Researcher: The target is a DUF2853 family protein from Hyphomicrobiales: MSYPTYDLEKCLADIERFDSHPDRGAVERLTHYLLPTIQNHDAQFVATSEEQEVTYVEEKWAQDRLGASASAAHEAVAHVARQMKDTHNKSRITFYYLVAKKLGKLGAIPG

The starting minibinder is: MTARERSALEAERYIIAAQVAILRLQRRLRKLKRAARDTARLERLIERAIAITRRMEEIKRPSAPAPEVERIYRDLMAEIRRN

Co-folded model of the target and the binder:
Amino acid sequence: MSYPTYDLEKCLADIERFDSHPDRGAVERLTHYLLPTIQNHDAQFVATSEEQEVTYVEEKWAQDRLGASASAAHEAVAHVARQMKDTHNKSRITFYYLVAKKLGKLGAIPG
Amino acid sequence: MTARERSALEAERYIIAAQVAILRLQRRLRKLKRAARDTARLERLIERAIAITRRMEEIKRPSAPAPEVERIYRDLMAEIRRN
Repeated sequence: MSYPTYDLEKCLADIERFDSHPDRGAVERLTHYLLPTIQNHDAQFVATSEEQEVTYVEEKWAQDRLGASASAAHEAVAHVARQMKDTHNKSRITFYYLVAKKLGKLGAIPG
Repeated sequence: MTARERSALEAERYIIAAQVAILRLQRRLRKLKRAARDTARLERLIERAIAITRRMEEIKRPSAPAPEVERIYRDLMAEIRRN
């Protein structure tokens, strides 16, 4: 019997497509923080075409958790959506990591 | 980090999971509406998920134990999987 767990090396490999030197400690903290979320397979990806999903990341991740202003959060999320435009299935872990990196808030990731 | 802060962060993890699950259900609802399909059951599920998530948030506020919030979350996800 196997149970769903995050795979840190897979997360690092996906992030490396956009960040050649991922902050391993930050990725580890982020995957732990989002573990209950991504155990729901439907929640493993961010649908950036859906305004509500984009707004959720801006408000609950960038602003509330990471402490960014509304304008900085909006710009960072928009930037990452463009950065990942050619990736059809945008990993929630990678998306959240890149937003935190764009904001200079990798150290603020809880854990 | 204090034990209380750690417990609150753990509860927050499950609240986020519930909130994201609601976002995904709402996306499914929009797809059904575009296809002119019956949405009544899904709408009731979303309303119930929202109410349950608010209860998790109320429990977290007084720093309730993370296991209680986790149990409520797992009950919610079981219900979502049945529908």

Modeller: All structures and effects on binding here are computed predictions, not measurements.

Researcher: The first step is L9Q/Y14F, in the binder's first helix. L9 rests against target Y33 and P110, and Y14 against target P36.

Modeller: Predicted affinity is about the same, so the start remains the working design. F14 keeps the proline contact, suggesting the hydroxyl is dispensable. Q9 has no steady partner, at little apparent cost.

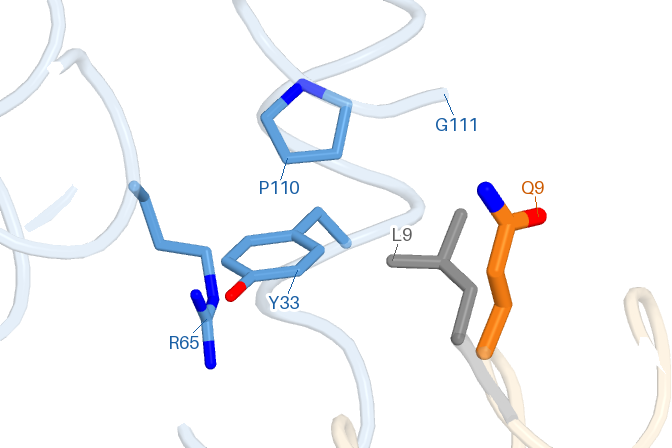
L9Q near target Y33 and P110, with the old side chain gray, the new one orange and target residues blue. These views use one predicted model apiece and draw its polar contacts as dashes; the text counts only contacts that most of the models share.

Researcher: What about A17L/Q19L/R27K? A17 sits against target P36 and T37, Q19 hydrogen-bonds to target Y56, and R27 forms a salt bridge with target E50.

Modeller: This variant is predicted to bind far more weakly and cannot be placed reliably on the target. Leucine may be too bulky where alanine fits closely, though its effect is not isolated.

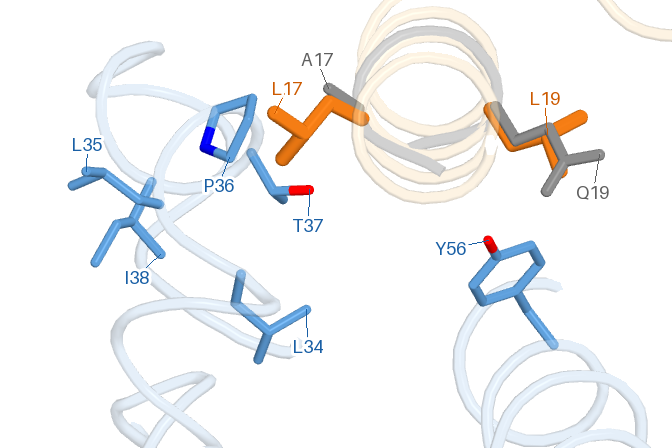
A17L/Q19L laid onto the earlier pose, beside target P36, T37 and Y56.

Researcher: And E12L/R30K/Y73D? E12 hydrogen-bonds to target Y33 and pairs with target R65. R30 pairs with target E50, while Y73, in the third helix, grazes target P36 and N40.

Modeller: It scores far below the working design. L12 merely touches target R65, D73 has no steady contact, and K30 keeps its salt bridge while binder R27 loses its own. Lost polar bonds may contribute, as may replacing an aromatic ring with a charge.

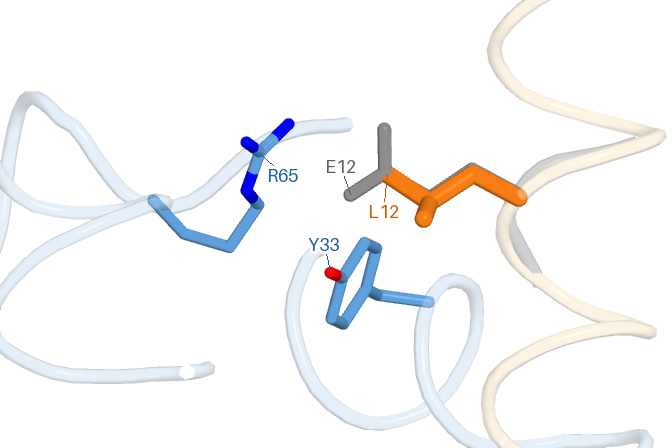
E12L beside target Y33 and R65.

Researcher: In E10N/I16L, E10 starts out brushing target H32, and I16 leaning on target Y33. What happens?

Modeller: Predicted binding hardly changes. N10 makes no lasting contact. L16 still meets target Y33, and its backbone bonds to target Y56 as binder A17 loses its backbone bond to target T37. Leucine seems an adequate hydrophobic replacement.

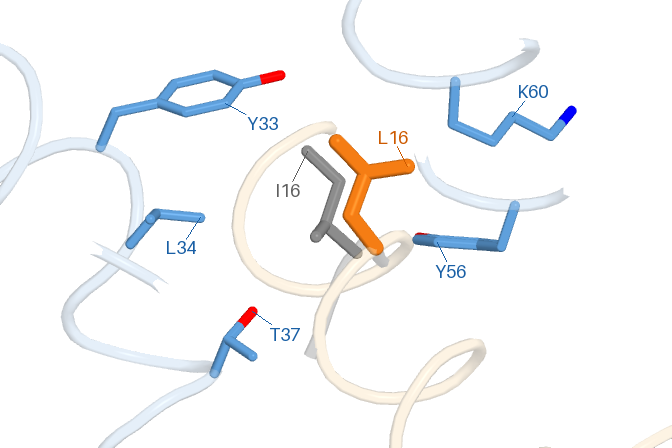
I16L among target Y33, T37 and Y56.

Researcher: I16V/V20W alters that same contact with target Y33, plus V20, which nestles among target T37, A43, Y56 and R92.

Modeller: It scores about level with the working design. W20 reaches target D42 instead of R92, and V16 trades target Y33 for a backbone bond to target Y56. Binder A17, Q19 and R24 lose hydrogen bonds, perhaps offsetting whatever the larger ring adds.

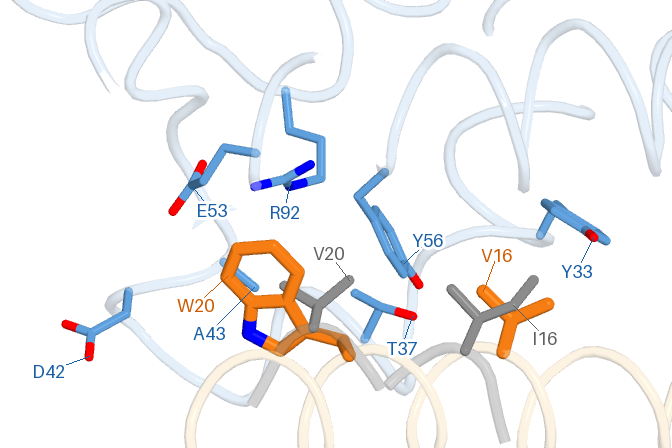
I16V/V20W with target Y33, D42, Y56 and R92.

Researcher: How does L9V/R27Y fare, given L9's contacts with target Y33 and P110, and R27's salt bridge to target E50?

Modeller: Expected affinity is similar. V9 retains only target Y33, and Y27 lies against target E50 without pairing charges. That salt bridge appears individually expendable.

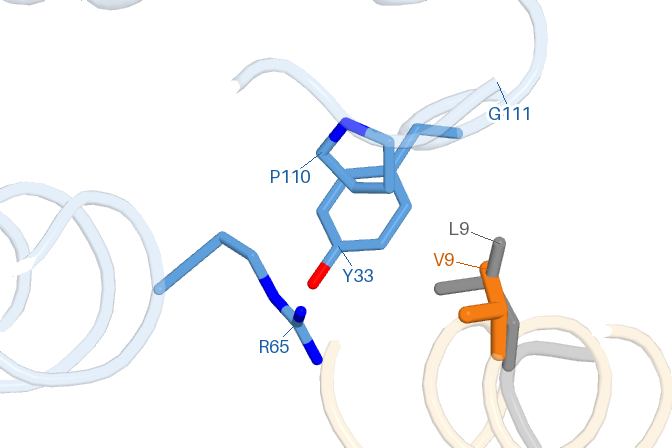
L9V near target Y33 and P110.

Researcher: Next is E10N/E12N/I16V. E10 skims target H32, E12 bonds to target Y33 and R65, and I16 also meets that tyrosine.

Modeller: The prediction is essentially unchanged. V16 holds the tyrosine contact, while both asparagines only graze the old partners. Apparently the bonds made by E12 are not essential.

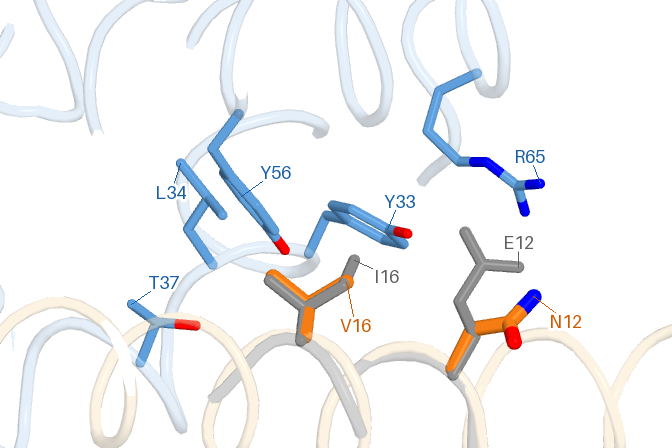
E12N/I16V beside target Y33 and R65.

Researcher: What of I16V/Q19D, where I16 touches target Y33 and Q19 hydrogen-bonds to target Y56?

Modeller: It is predicted to bind about as tightly. Both interactions survive, although binder V20 slips off target Y56. Aspartate can accept a hydrogen bond from tyrosine, which may explain the tolerance.

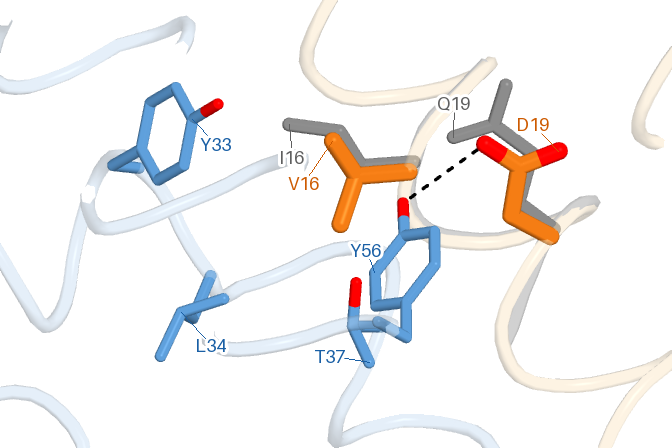
I16V/Q19D with target Y33 and Y56.

Researcher: I16M/L23R replaces I16, beside target Y33, and L23, which lies against target Q52 and Y56. Does it matter?

Modeller: Computed affinity stays roughly where it was. M16 extends to target Y56 and Y96 as well, R23 keeps leucine's partners, and binder R30 gains a hydrogen bond to target Q52. The contacts do not explain why no benefit follows.

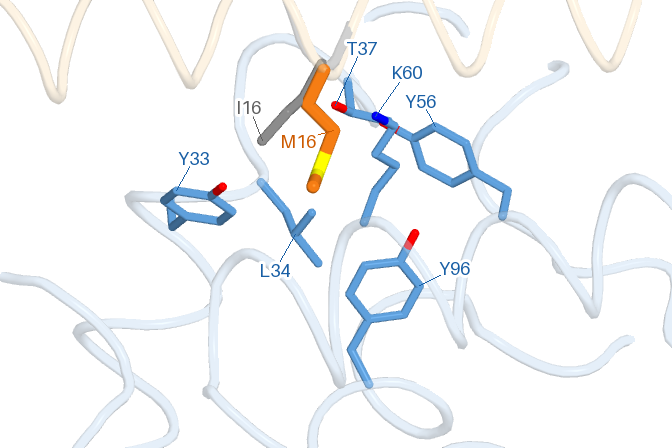
I16M among target Y33, Y56 and Y96.

Researcher: Consider E12M/A17L/Y73F. E12 engages target Y33 and R65, A17 fits against target P36 and T37, and Y73 brushes target P36 and N40.

Modeller: This is expected to be a much weaker binder, and its placement is uncertain. A17L has now accompanied that result with different companion substitutions, strengthening the suspicion of crowding without proving it.

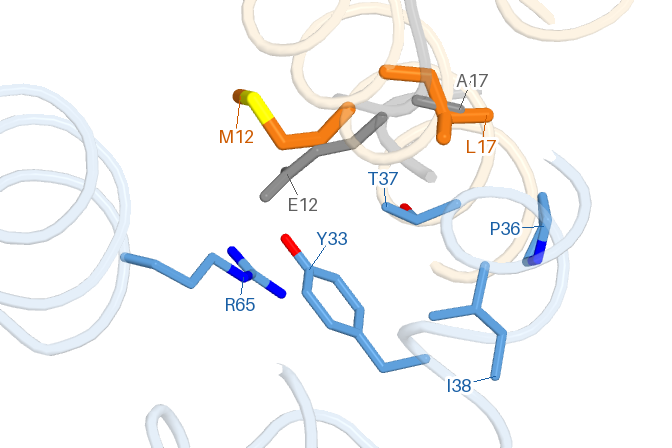
E12M/A17L near target Y33, P36, T37 and R65.

Researcher: And E10L/E12D/L23K? E10 lightly touches target H32, E12 bonds to target Y33 and R65, and L23 covers target Q52 and Y56.

Modeller: Predicted affinity is far lower, with no dependable arrangement to inspect. Each position tolerates another substitution in earlier steps, so the cause remains unclear.

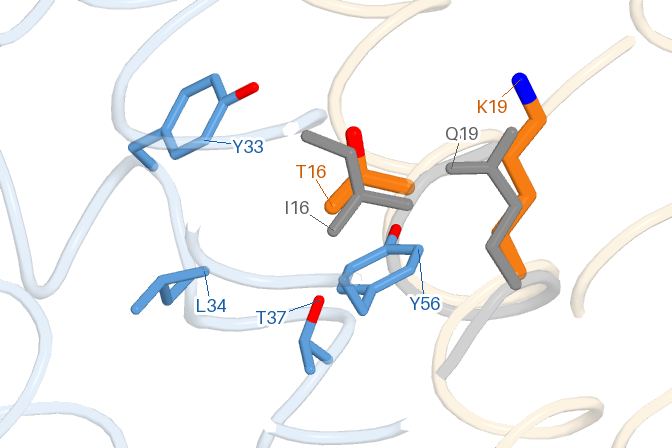
I16T/Q19K beside target Y33, T37 and Y56.

Researcher: That step follows I16T/Q19K in the sequence of trials. There, I16 begins against target Y33, with Q19 hydrogen-bonded to target Y56. How does I16T/Q19K fare?

Modeller: It scores about the same as the working design. T16 only skims target Y33, T37 and Y56, and K19 touches target Y56 without the bond, so both positions seem forgiving. After it and E10L/E12D/L23K, the working design is still the start.

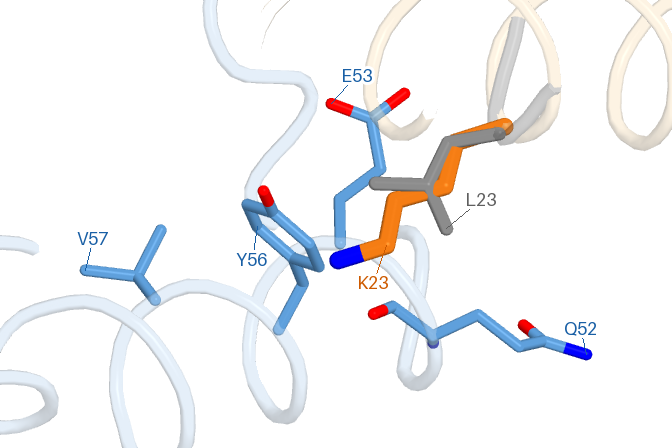
L23K laid onto the earlier pose, near target Q52 and Y56.

Researcher: What about A21Q/R55E/A66G? A21 just reaches target N40. Binder R55 and A66, in the second and third helices, have no steady target partners.

Modeller: It is predicted to bind more tightly and becomes the working design. Q21 settles against target N40, which binder M77 releases. The longer polar side chain plausibly suits that loop, but the other substitutions may contribute indirectly.

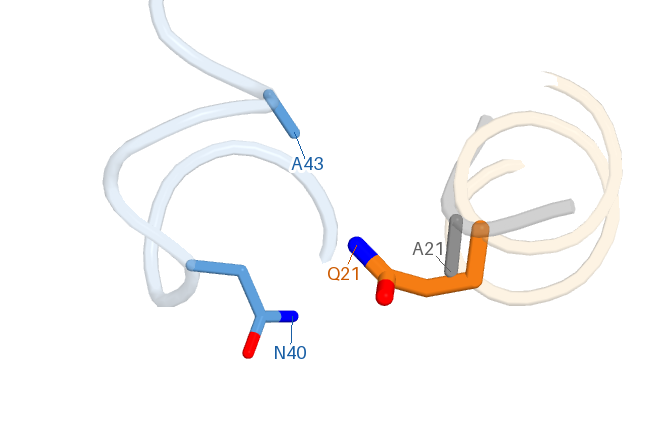
A21Q beside target N40 and A43.

Researcher: From there, R30K/Y73K changes R30, paired with target E50, and Y73, which grazes target P36.

Modeller: That scores below the working design. K30 only brushes target Q52, and K73 finds no steady partner. Binder R27 switches its salt bridge from target E50 to E53, and Q21 leaves target N40. These shifts may outweigh new contacts by binder R24 and M77.

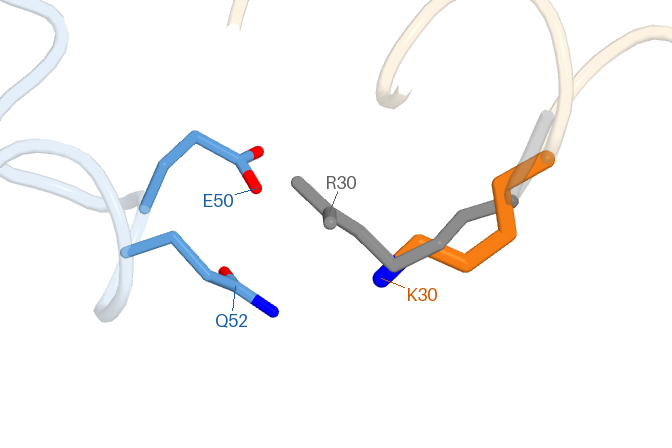
R30K near target E50 and Q52.

Researcher: Next comes E12F/R13L. E12 bonds to target Y33 and R65, while R13 lies across target H32, Y33 and P36, hydrogen-bonding to the histidine's backbone.

Modeller: The variant is predicted to bind more weakly. Both replacements keep their neighbours but lose the polar bonds. Binder L9 also disengages, and A17 loses its backbone bond, so the new shapes may disturb how the helix sits.

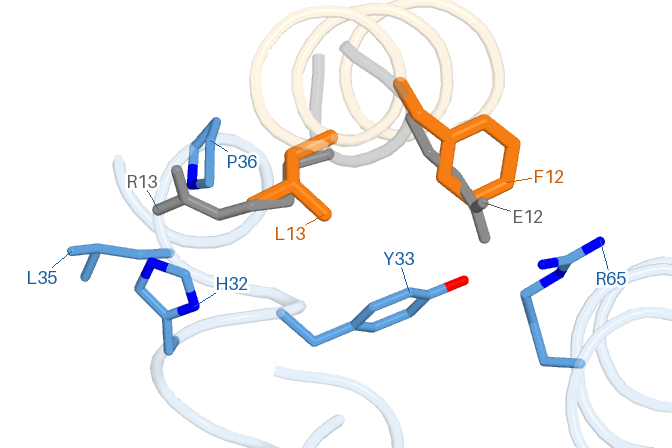
E12F/R13L with target H32, Y33, P36 and R65.

Researcher: And L9M/I16A? Both original residues touch target Y33, and L9 also reaches target P110.

Modeller: Predicted affinity is lower. M9 preserves leucine's contacts, but A16 leaves target Y33 and offers only a backbone bond to target Y56. Binder E12 and A17 lose hydrogen bonds. Alanine may be too small where valine and threonine suffice, though L9M could share responsibility.

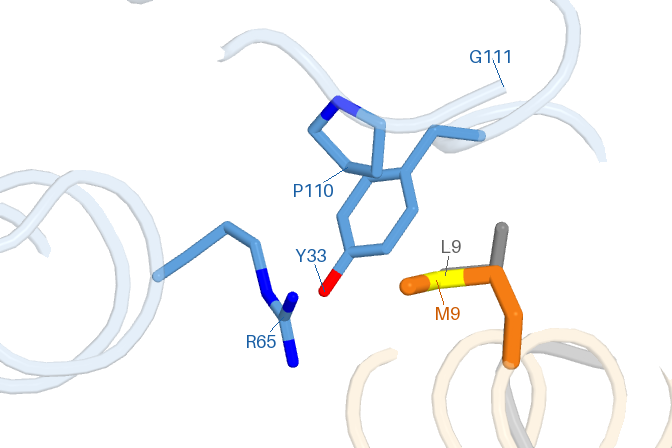
L9M beside target Y33 and P110.

Researcher: What does E12K/A64G do? E12 has its bonds to target Y33 and R65, and A64 sits in a binder loop without steady target contact.

Modeller: This is expected to be a stronger binder, and both substitutions carry forward. K12 touches target Y33 but loses the polar bonds, and G64 gains no partner. The contacts do not explain the gain; glycine might ease the loop's geometry.

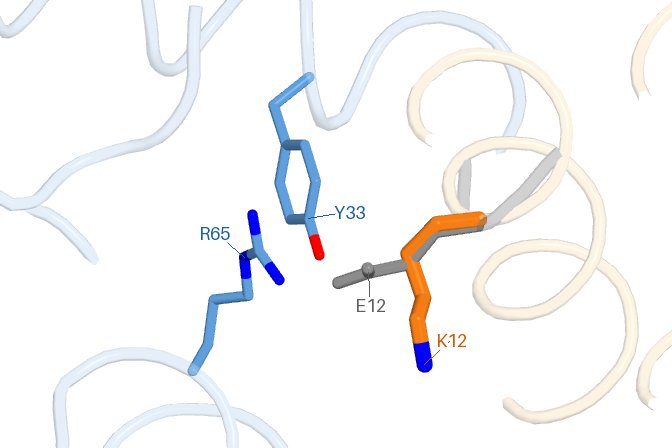
E12K beside target Y33 and R65.

Researcher: And K12E/R13M? K12 rests on target Y33, and R13 spans target H32, Y33 and P36, with its bond to the histidine's backbone.

Modeller: It scores above the working design and replaces it. E12 regains its bonds to target Y33 and R65, while M13 keeps arginine's neighbours without the hydrogen bond. Flexible, nonpolar methionine may suit those rings, but its effect cannot be separated from the restored glutamate's.

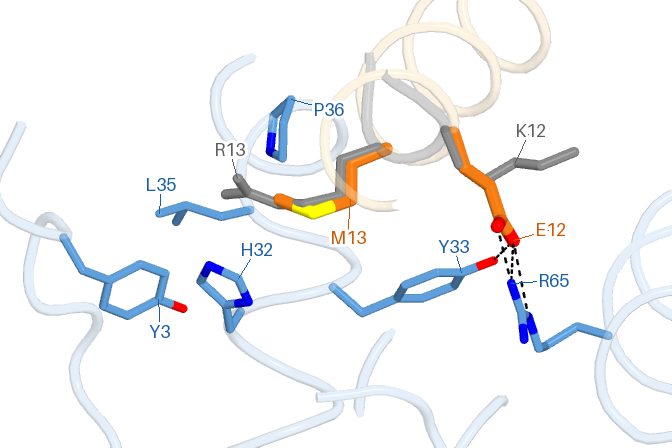
K12E/R13M with target H32, Y33, P36 and R65.

Researcher: Which design is best overall?

Modeller: The one carrying R13M/A21Q/R55E/A64G/A66G, predicted to bind far more tightly than the start, with a confidently modelled interface: MTARERSALEAEMYIIAAQVQILRLQRRLRKLKRAARDTARLERLIERAIAITREMEEIKRPSGPGPEVERIYRDLMAEIRRN

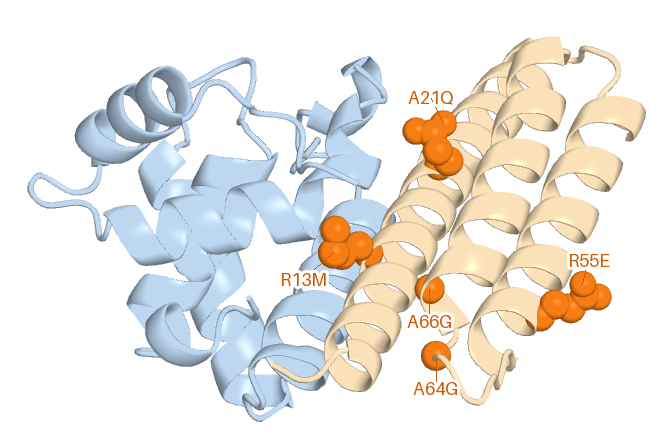
The final complex, with the target pale blue, the binder pale orange and side chains differing from the start as orange spheres.

Researcher: What does this target want from a binder?

Modeller: The predictions favor an interface carried by the first helix. Binder L9, M13, Y14 and I16 offer nonpolar surfaces around target Y33 and P36, with E12 bonding alongside. Small A17 fits against target T37, and V20 and L23 flank target Y56. Polar Q21 meets target N40 and D42, while Y73 and R81 from the binder's third helix hydrogen-bond to that asparagine. Positive R27 and R30 complement target E50.

Binder positions 9, 16 and 19 allow some variety. The predictions discourage leucine at 17, alanine at 16, hydrophobic residues or aspartate at 12, and a charge at 73 combined with R30K, although each warning comes from substitutions made together with others.